Researcher: The target is a terpene synthase metal-binding domain-containing protein from Pentapetalae, possibly just one domain of it.

Target sequence: MANDDMYDTYGSLDEVELFTDAVKRWDTGAMVKLPCYMQICYLAMFNFGNDLAYYDLKIHGLNLLSNIKNEVANNVLGYFEFFLFL

Starting minibinder: MSPYDRFEEEVTEALKQIRREHPEARRTAARLLLAGLIAALVGSGPDDPEDLEKARRIIEAIKEDIQ

Computed backbone of the complex, before any changes:
Amino acid sequence: MANDDMYDTYGSLDEVELFTDAVKRWDTGAMVKLPCYMQICYLAMFNFGNDLAYYDLKIHGLNLLSNIKNEVANNVLGYFEFFLFL
Amino acid sequence: MSPYDRFEEEVTEALKQIRREHPEARRTAARLLLAGLIAALVGSGPDDPEDLEKARRIIEAIKEDIQ
Repeated sequence: MANDDMYDTYGSLDEVELFTDAVKRWDTGAMVKLPCYMQICYLAMFNFGNDLAYYDLKIHGLNLLSNIKNEVANNVLGYFEFFLFL
Repeated sequence: MSPYDRFEEEVTEALKQIRREHPEARRTAARLLLAGLIAALVGSGPDDPEDLEKARRIIEAIKEDIQ
């Protein structure tokens, strides 16, 4: 329907760029300039990335936090744009 | 306790809050959460079959808000 297409194409790219910048900083202070709905998303991802890094350190003795941060920061916008065209 | 258990809880609560408080952003928020999960799976996918199944369940829950 036309309304679904309009929401898929509206205005989110500028906000997603702000989100990506916050992910690159990877701290709770980074999210304060985001719209509230993005702060909710950011916090969930931040906690998950830290949990994964802590788990990998405990199980494998490897600190993968930088890998997780880099993968999220470098690719979230691209994955987001990909999902717009589905 | 698996990181995927905690993420499933946080995704559920996040989408519930967004549906209630920011319904016009529902699809955008779901896409951001999905993009983040996919990026994390590429970076450090689960070896444990239980965690892989949890990831699949989280993906399906997120997709409900994208449609």

Modeller: The structures, and every verdict on whether a swap helps, harms or preserves binding, are computed rather than measured.

Researcher: The first trial makes two swaps in the binder, phenylalanine 7 to methionine and alanine 39 to arginine. What happens?

Modeller: The pair ranks lower, so the starting sequence remains the working design. Phe7 lies against the target's Ala44 and Phe48, while methionine meets Phe48 and Leu52. Ala39 nestles among the target's Glu71, Val72 and Tyr79, but arginine only grazes Asn75, Gly78 and Tyr79, and the binder shifts position. The long, charged side chain may not fit there, though neither swap can be blamed alone.

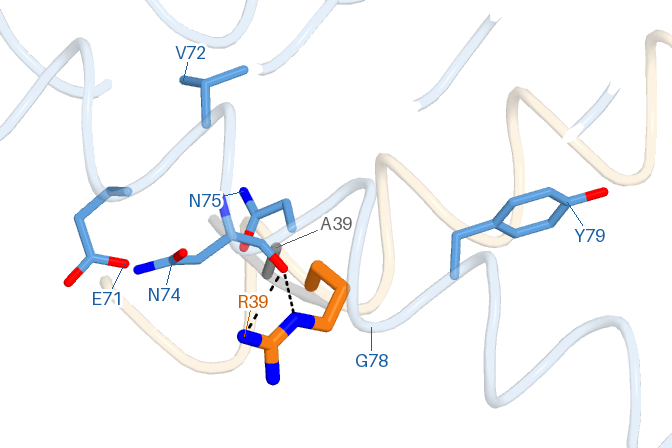
Alanine 39 to arginine near the target's Glu71, Val72, Asn75 and Tyr79, with the old side chain gray, the new one orange and target residues blue. Only one of the repeated predictions is pictured each time, with dashes for its possible hydrogen bonds; the discussion ignores those that don't recur across predictions.

Researcher: What about glycine 36 to aspartate, in the binder's second helix?

Modeller: That is predicted to be neutral and is not kept. Glycine hardly reaches the target's Met45, Val72 and Val76, whereas aspartate rests against Met45. The cost of putting a charge in oily surroundings may cancel the added contact.

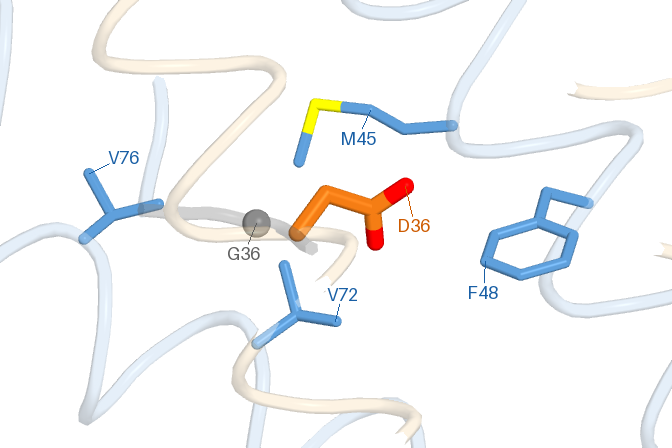
Glycine 36 to aspartate, with the target's Met45, Phe48, Val72 and Val76.

Researcher: And leucine 33 to lysine, on the same helix?

Modeller: It underperforms badly in silico and is dropped. Leu33 sits against the target's Cys41. With lysine, the binder cannot be placed reliably, so there are no new contacts to read. A plausible cause is a positive charge forced into a nonpolar part of the interface.

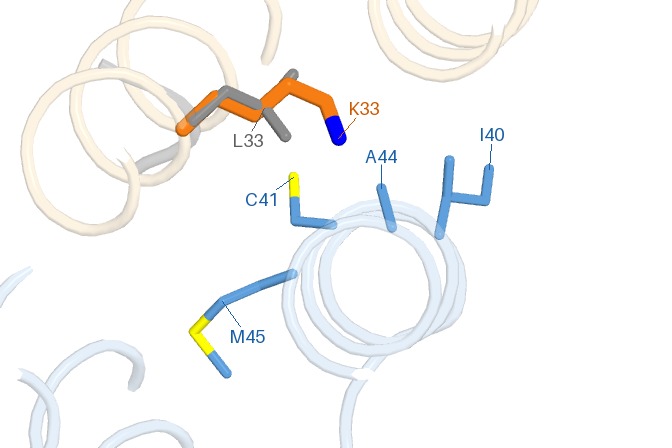
Leucine 33 to lysine, with the target's Ile40, Cys41, Ala44 and Met45.

Researcher: How does threonine 28 to serine fare?

Modeller: It ranks about level, leaving the working design unchanged. Thr28 touches the target's Tyr37 and Phe80. Serine, which lacks threonine's methyl group, keeps only Tyr37, suggesting that this contact with Phe80 contributes little.

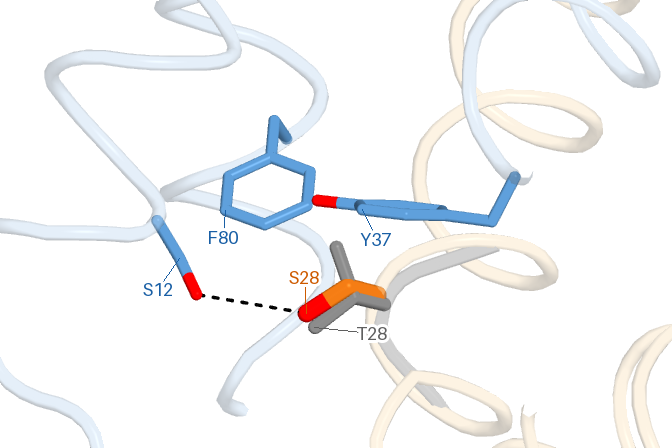
Threonine 28 to serine, with the target's Ser12, Tyr37 and Phe80.

Researcher: The next trial combines glutamate 10 to alanine with leucine 33 to valine.

Modeller: Together they are predicted to be neutral, and neither is carried forward. Glu10, in the binder's first helix, hydrogen bonds to the target's Asn47, while alanine merely brushes Ala44. Val33 loses the hold on the target's Cys41. Neither original contact seems essential, which suggests that lysine's trouble at 33 comes from its charge or length more than from the loss of leucine.

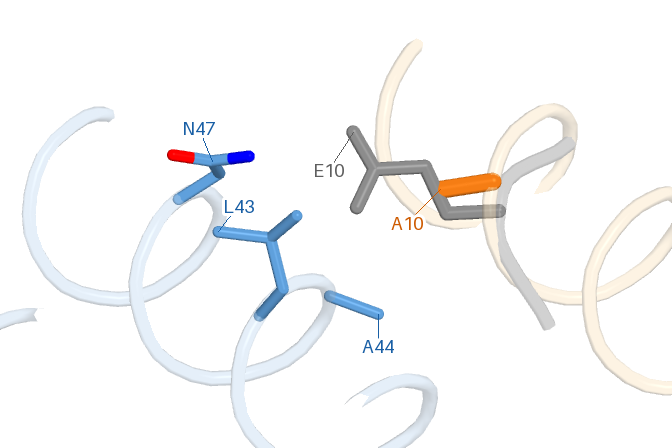
Glutamate 10 to alanine, with the target's Leu43, Ala44 and Asn47.

Researcher: What does glycine 36 to alanine do?

Modeller: The modelled interaction gets stronger, and this becomes the working design. The new methyl group settles against the target's Met45, which glycine scarcely reaches, although the binder's Ser44 loses its hydrogen bond to the target's Asp56. Alanine probably fills the gap without aspartate's charge, and it generally steadies a helix better than glycine does.

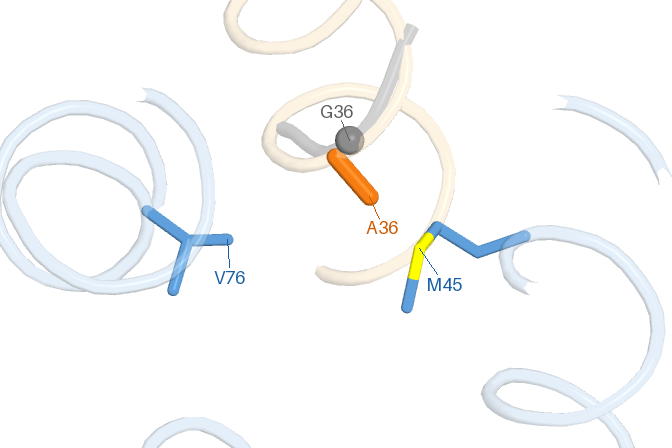
Glycine 36 to alanine, with the target's Met45 and Val76.

Researcher: And glutamate 24 to aspartate, near the start of the second helix?

Modeller: Its rank is essentially unchanged, so it is left out. Glu24 has no consistent partner, while the shorter aspartate leans on Tyr10 in a target loop, as does the binder's Ala25. These peripheral contacts apparently add little.

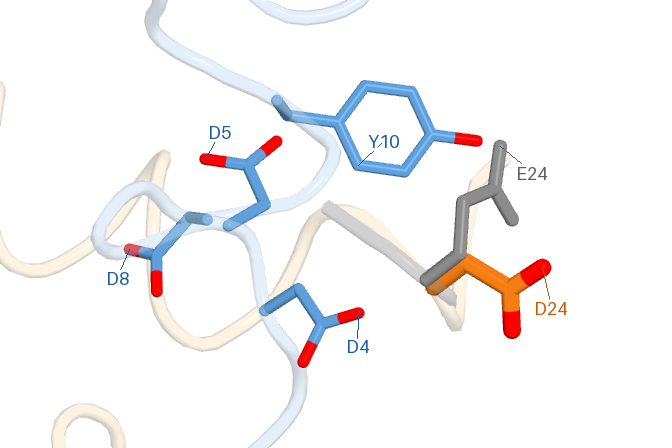
Glutamate 24 to aspartate, with the target's Asp4, Asp5, Asp8 and Tyr10.

Researcher: What comes of alanine 29 to glycine?

Modeller: The swap is predicted to be deleterious, and Ala29 stays. Both residues make only glancing contact with the target's Tyr37 and Cys41, so the contacts do not explain it. Glycine's flexibility may loosen the binder's second helix.

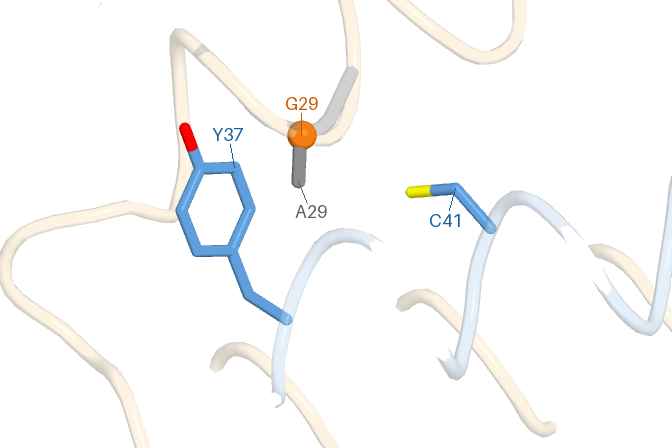
Alanine 29 to glycine, with the target's Tyr37 and Cys41.

Researcher: Next is alanine 40 to arginine, toward the far end of that helix.

Modeller: The modelled interaction gets weaker, so the swap is discarded. Ala40 touches the target's Phe48, whereas arginine reaches Leu52 and forms a salt bridge with Glu71. Meanwhile the binder's Ala39, Val42 and Ser44 lose their packing against the target's Val72, Glu71 and Ile68, respectively. The salt bridge seems not to repay the disruption of housing a charged group here.

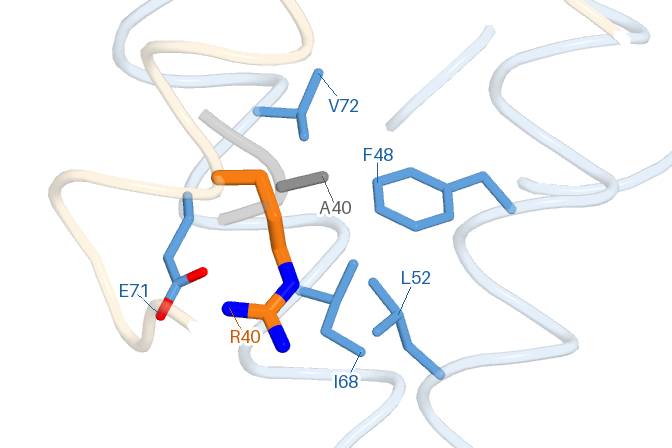
Alanine 40 to arginine, with the target's Phe48, Leu52, Ile68, Glu71 and Val72.

Researcher: How about isoleucine 18 to leucine, in the first helix?

Modeller: It outperforms the working design in silico and takes its place. Isoleucine contacts the target's Ile40, and leucine keeps that contact while adding Tyr37. Other contacts rearrange too: the binder's Phe7 gains the target's Met45, while the binder's Thr28 lets go of Tyr37. Leucine branches farther from the backbone, which probably lets it span this hydrophobic patch better.

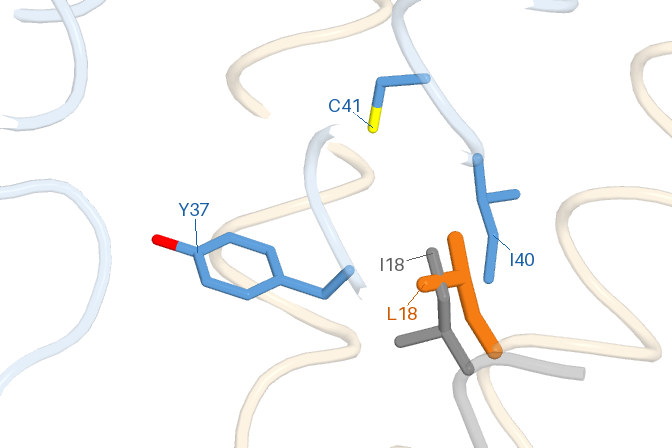
Isoleucine 18 to leucine, with the target's Tyr37, Ile40 and Cys41.

Researcher: What about methionine 1 to proline together with valine 42 to glutamate?

Modeller: The pair is predicted to be beneficial, and both swaps enter the working design. Binder position 1 has no lasting target contact either way. Glu42 lies against the target's Glu71, as valine does, and adds a hydrogen bond to Tyr79, whose hydroxyl suits a polar partner. The binder's Leu41 also gains the target's Phe48. The visible changes cluster around 42, but this trial cannot divide the credit.

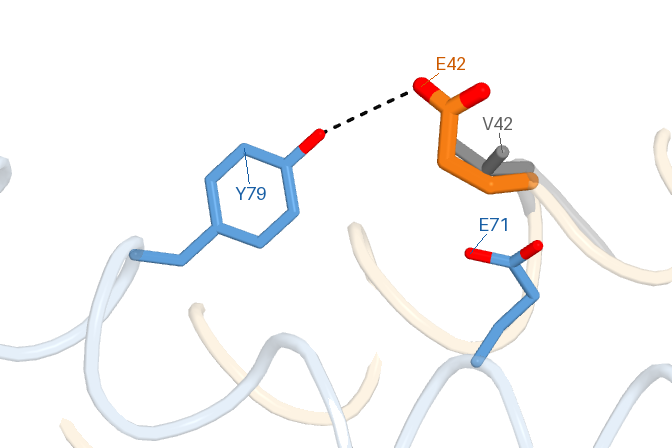
Valine 42 to glutamate, with the target's Glu71 and Tyr79.

Researcher: Then arginine 31 to threonine, with glutamate 42 to alanine?

Modeller: The combination ranks about the same and is not adopted. Arg31 stretches along the target's Phe80, Phe83 and Leu84 and hydrogen bonds to the Phe80 backbone. Threonine retains just the contacts with the rings. Ala42 still meets the target's Glu71 but cannot bond to Tyr79. Both hydrogen bonds look dispensable, which cautions against crediting the previous gain to the Tyr79 bond.

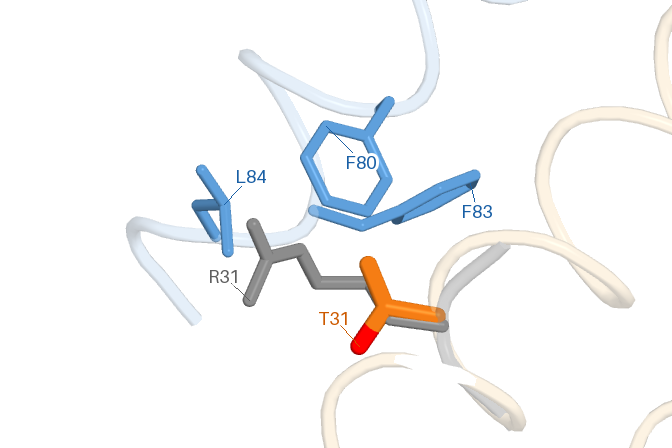
Arginine 31 to threonine, with the target's Phe80, Phe83 and Leu84.

Researcher: And phenylalanine 7 to tryptophan, with isoleucine 38 to valine?

Modeller: That pair underperforms in silico, so both are set aside. Phe7 covers the target's Ala44, Met45 and Phe48, but tryptophan holds only Phe48, and the binder's Leu33 also loses Met45. Val38 keeps isoleucine's partners, the target's Tyr79 and Phe83. The larger ring may fit poorly, though the smaller side chain at 38 could contribute too.

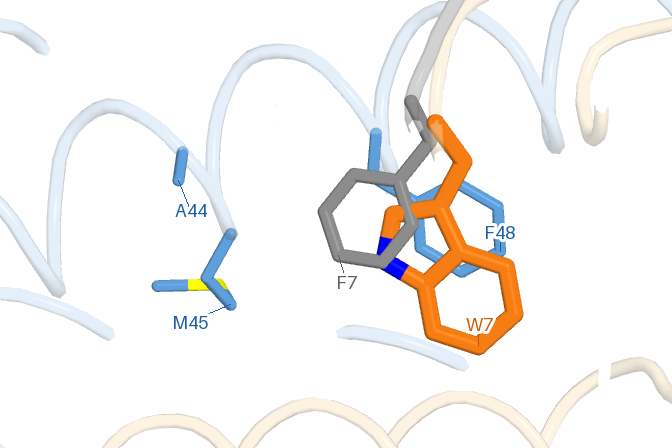
Phenylalanine 7 to tryptophan, with the target's Ala44, Met45 and Phe48.

Researcher: What does alanine 40 to methionine give?

Modeller: The modelled interaction holds steady, and alanine stays. In the working design, Ala40 only skims the target's Met45, Ile68 and Val72. Methionine presses against all of them and Phe48, but the binder's Phe7 and Leu33 lose Met45, so the gains may be offset. Compared with arginine, this suggests the site accepts a long side chain more readily when it is nonpolar.

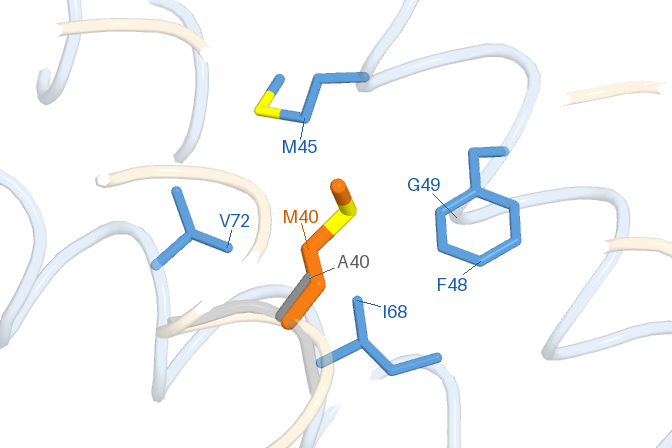
Alanine 40 to methionine, with the target's Met45, Phe48, Ile68 and Val72.

Researcher: How does arginine 31 to methionine compare?

Modeller: It is predicted to be neutral and is not retained. Methionine preserves the contacts with the target's Phe80, Phe83 and Leu84, without the backbone hydrogen bond. As with threonine, covering the aromatic rings appears sufficient, and the positive charge optional.

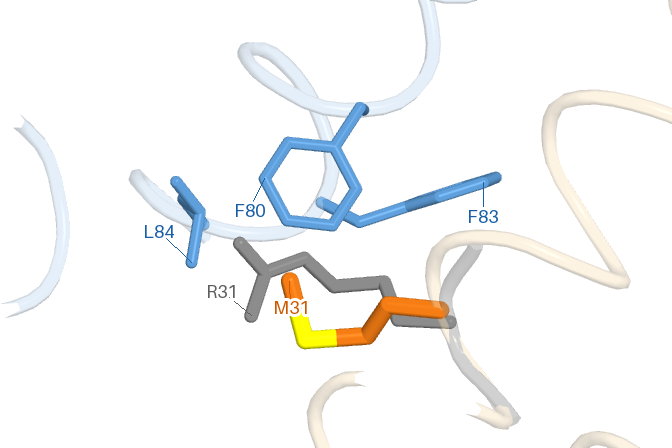
Arginine 31 to methionine, with the target's Phe80, Phe83 and Leu84.

Researcher: And phenylalanine 7 to valine?

Modeller: It performs about equally in silico, so the working design keeps Phe7. Valine gives up the target's Ala44 and Met45 but meets Phe48 and Leu52, and the binder's Val11 now touches Phe48 too. An aromatic ring is apparently not required. Methionine makes the same contacts as valine in the first trial, which points suspicion there toward Arg39 without proving it.

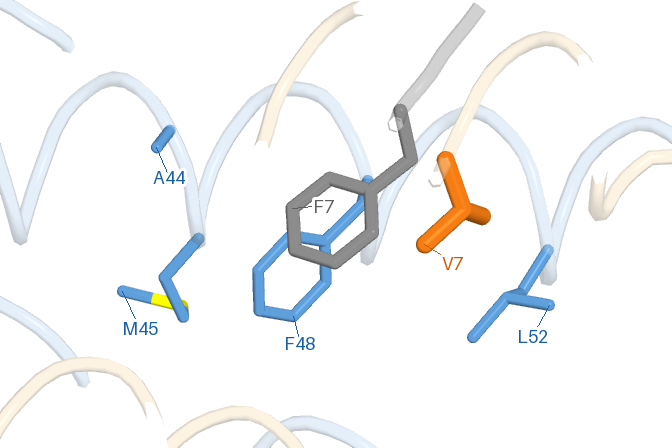
Phenylalanine 7 to valine, with the target's Ala44, Met45, Phe48 and Leu52.

Researcher: What about glutamate 42 to asparagine?

Modeller: The modelled interaction is about as strong as before, and Glu42 remains. Asparagine keeps both the contact with the target's Glu71 and the hydrogen bond to Tyr79, so the negative charge seems unimportant.

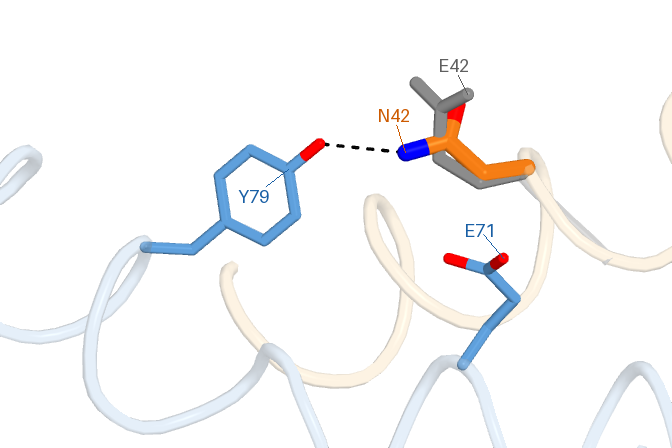
Glutamate 42 to asparagine, with the target's Glu71 and Tyr79.

Researcher: And alanine 35 to methionine, in the middle of the second helix?

Modeller: It ranks far lower and is rejected. Ala35 tucks against the target's Tyr79, Phe80 and Phe83. Methionine loses Phe80, and the binder's Arg31 loses its bond to the Phe80 backbone along with its contacts with Phe83 and Leu84. The extra bulk probably props the helix away from this aromatic cluster.

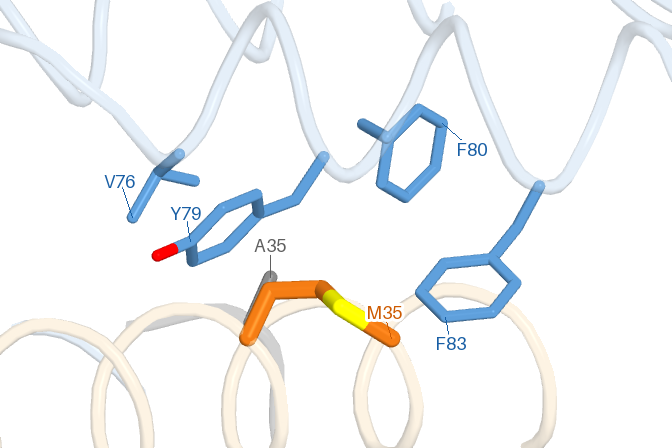
Alanine 35 to methionine, with the target's Val76, Tyr79, Phe80 and Phe83.

Researcher: Which design comes out best overall?

Modeller: The one carrying glycine 36 to alanine, isoleucine 18 to leucine, methionine 1 to proline and valine 42 to glutamate. It ranks far higher than the start, and its interface is predicted with confidence.

Final sequence: PSPYDRFEEEVTEALKQLRREHPEARRTAARLLLAALIAALEGSGPDDPEDLEKARRIIEAIKEDIQ

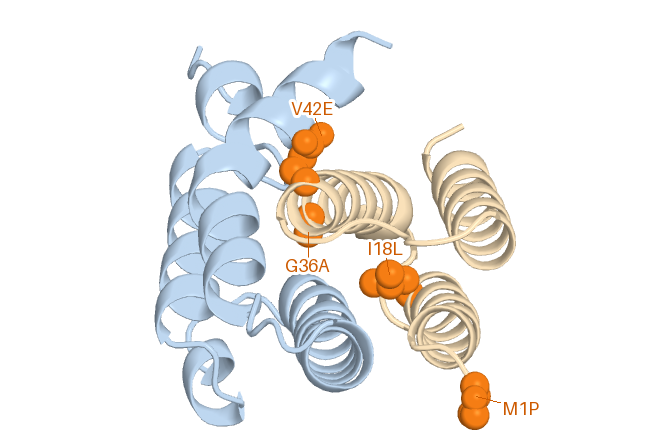
The whole final complex, with the target pale blue, the binder pale orange and the side chains that differ from the start as orange spheres.

Researcher: So what does this target want from a binder?

Modeller: The predictions favor a close, mostly hydrophobic fit, centered on the binder's second helix. There, Leu32 and Leu33 cover the target's Phe19, Met38, Cys41 and Met45 between them, while Leu34 and Ile38 meet its Phe83, and Leu37 and Leu41 its Phe48. Among these larger side chains, alanine is favored at binder position 35 against the target's aromatic cluster, at 36 against its Met45, and at 29, perhaps for helix stability. Alanine also serves at 39 and 40.

On the first helix, the predictions favor leucine at 18, bridging the target's Tyr37 and Ile40, and accept phenylalanine or valine at 7 against its Phe48. Polar contacts line the edges, including the binder's Arg6 with the target's Asp51 and its Glu42 with the target's Tyr79. Binder positions 10, 24, 28, 31 and 42 tolerate the alternatives tried on the working design without a clear predicted loss.

The predictions disfavor lysine at 33 and methionine's bulk at 35 most strongly, followed by glycine at 29 and arginine at 40. Arginine at 39 and tryptophan at 7 are suspect, but appear only in paired swaps. Throughout, an added contact or salt bridge seems to bring no predicted gain when it displaces the packing around it.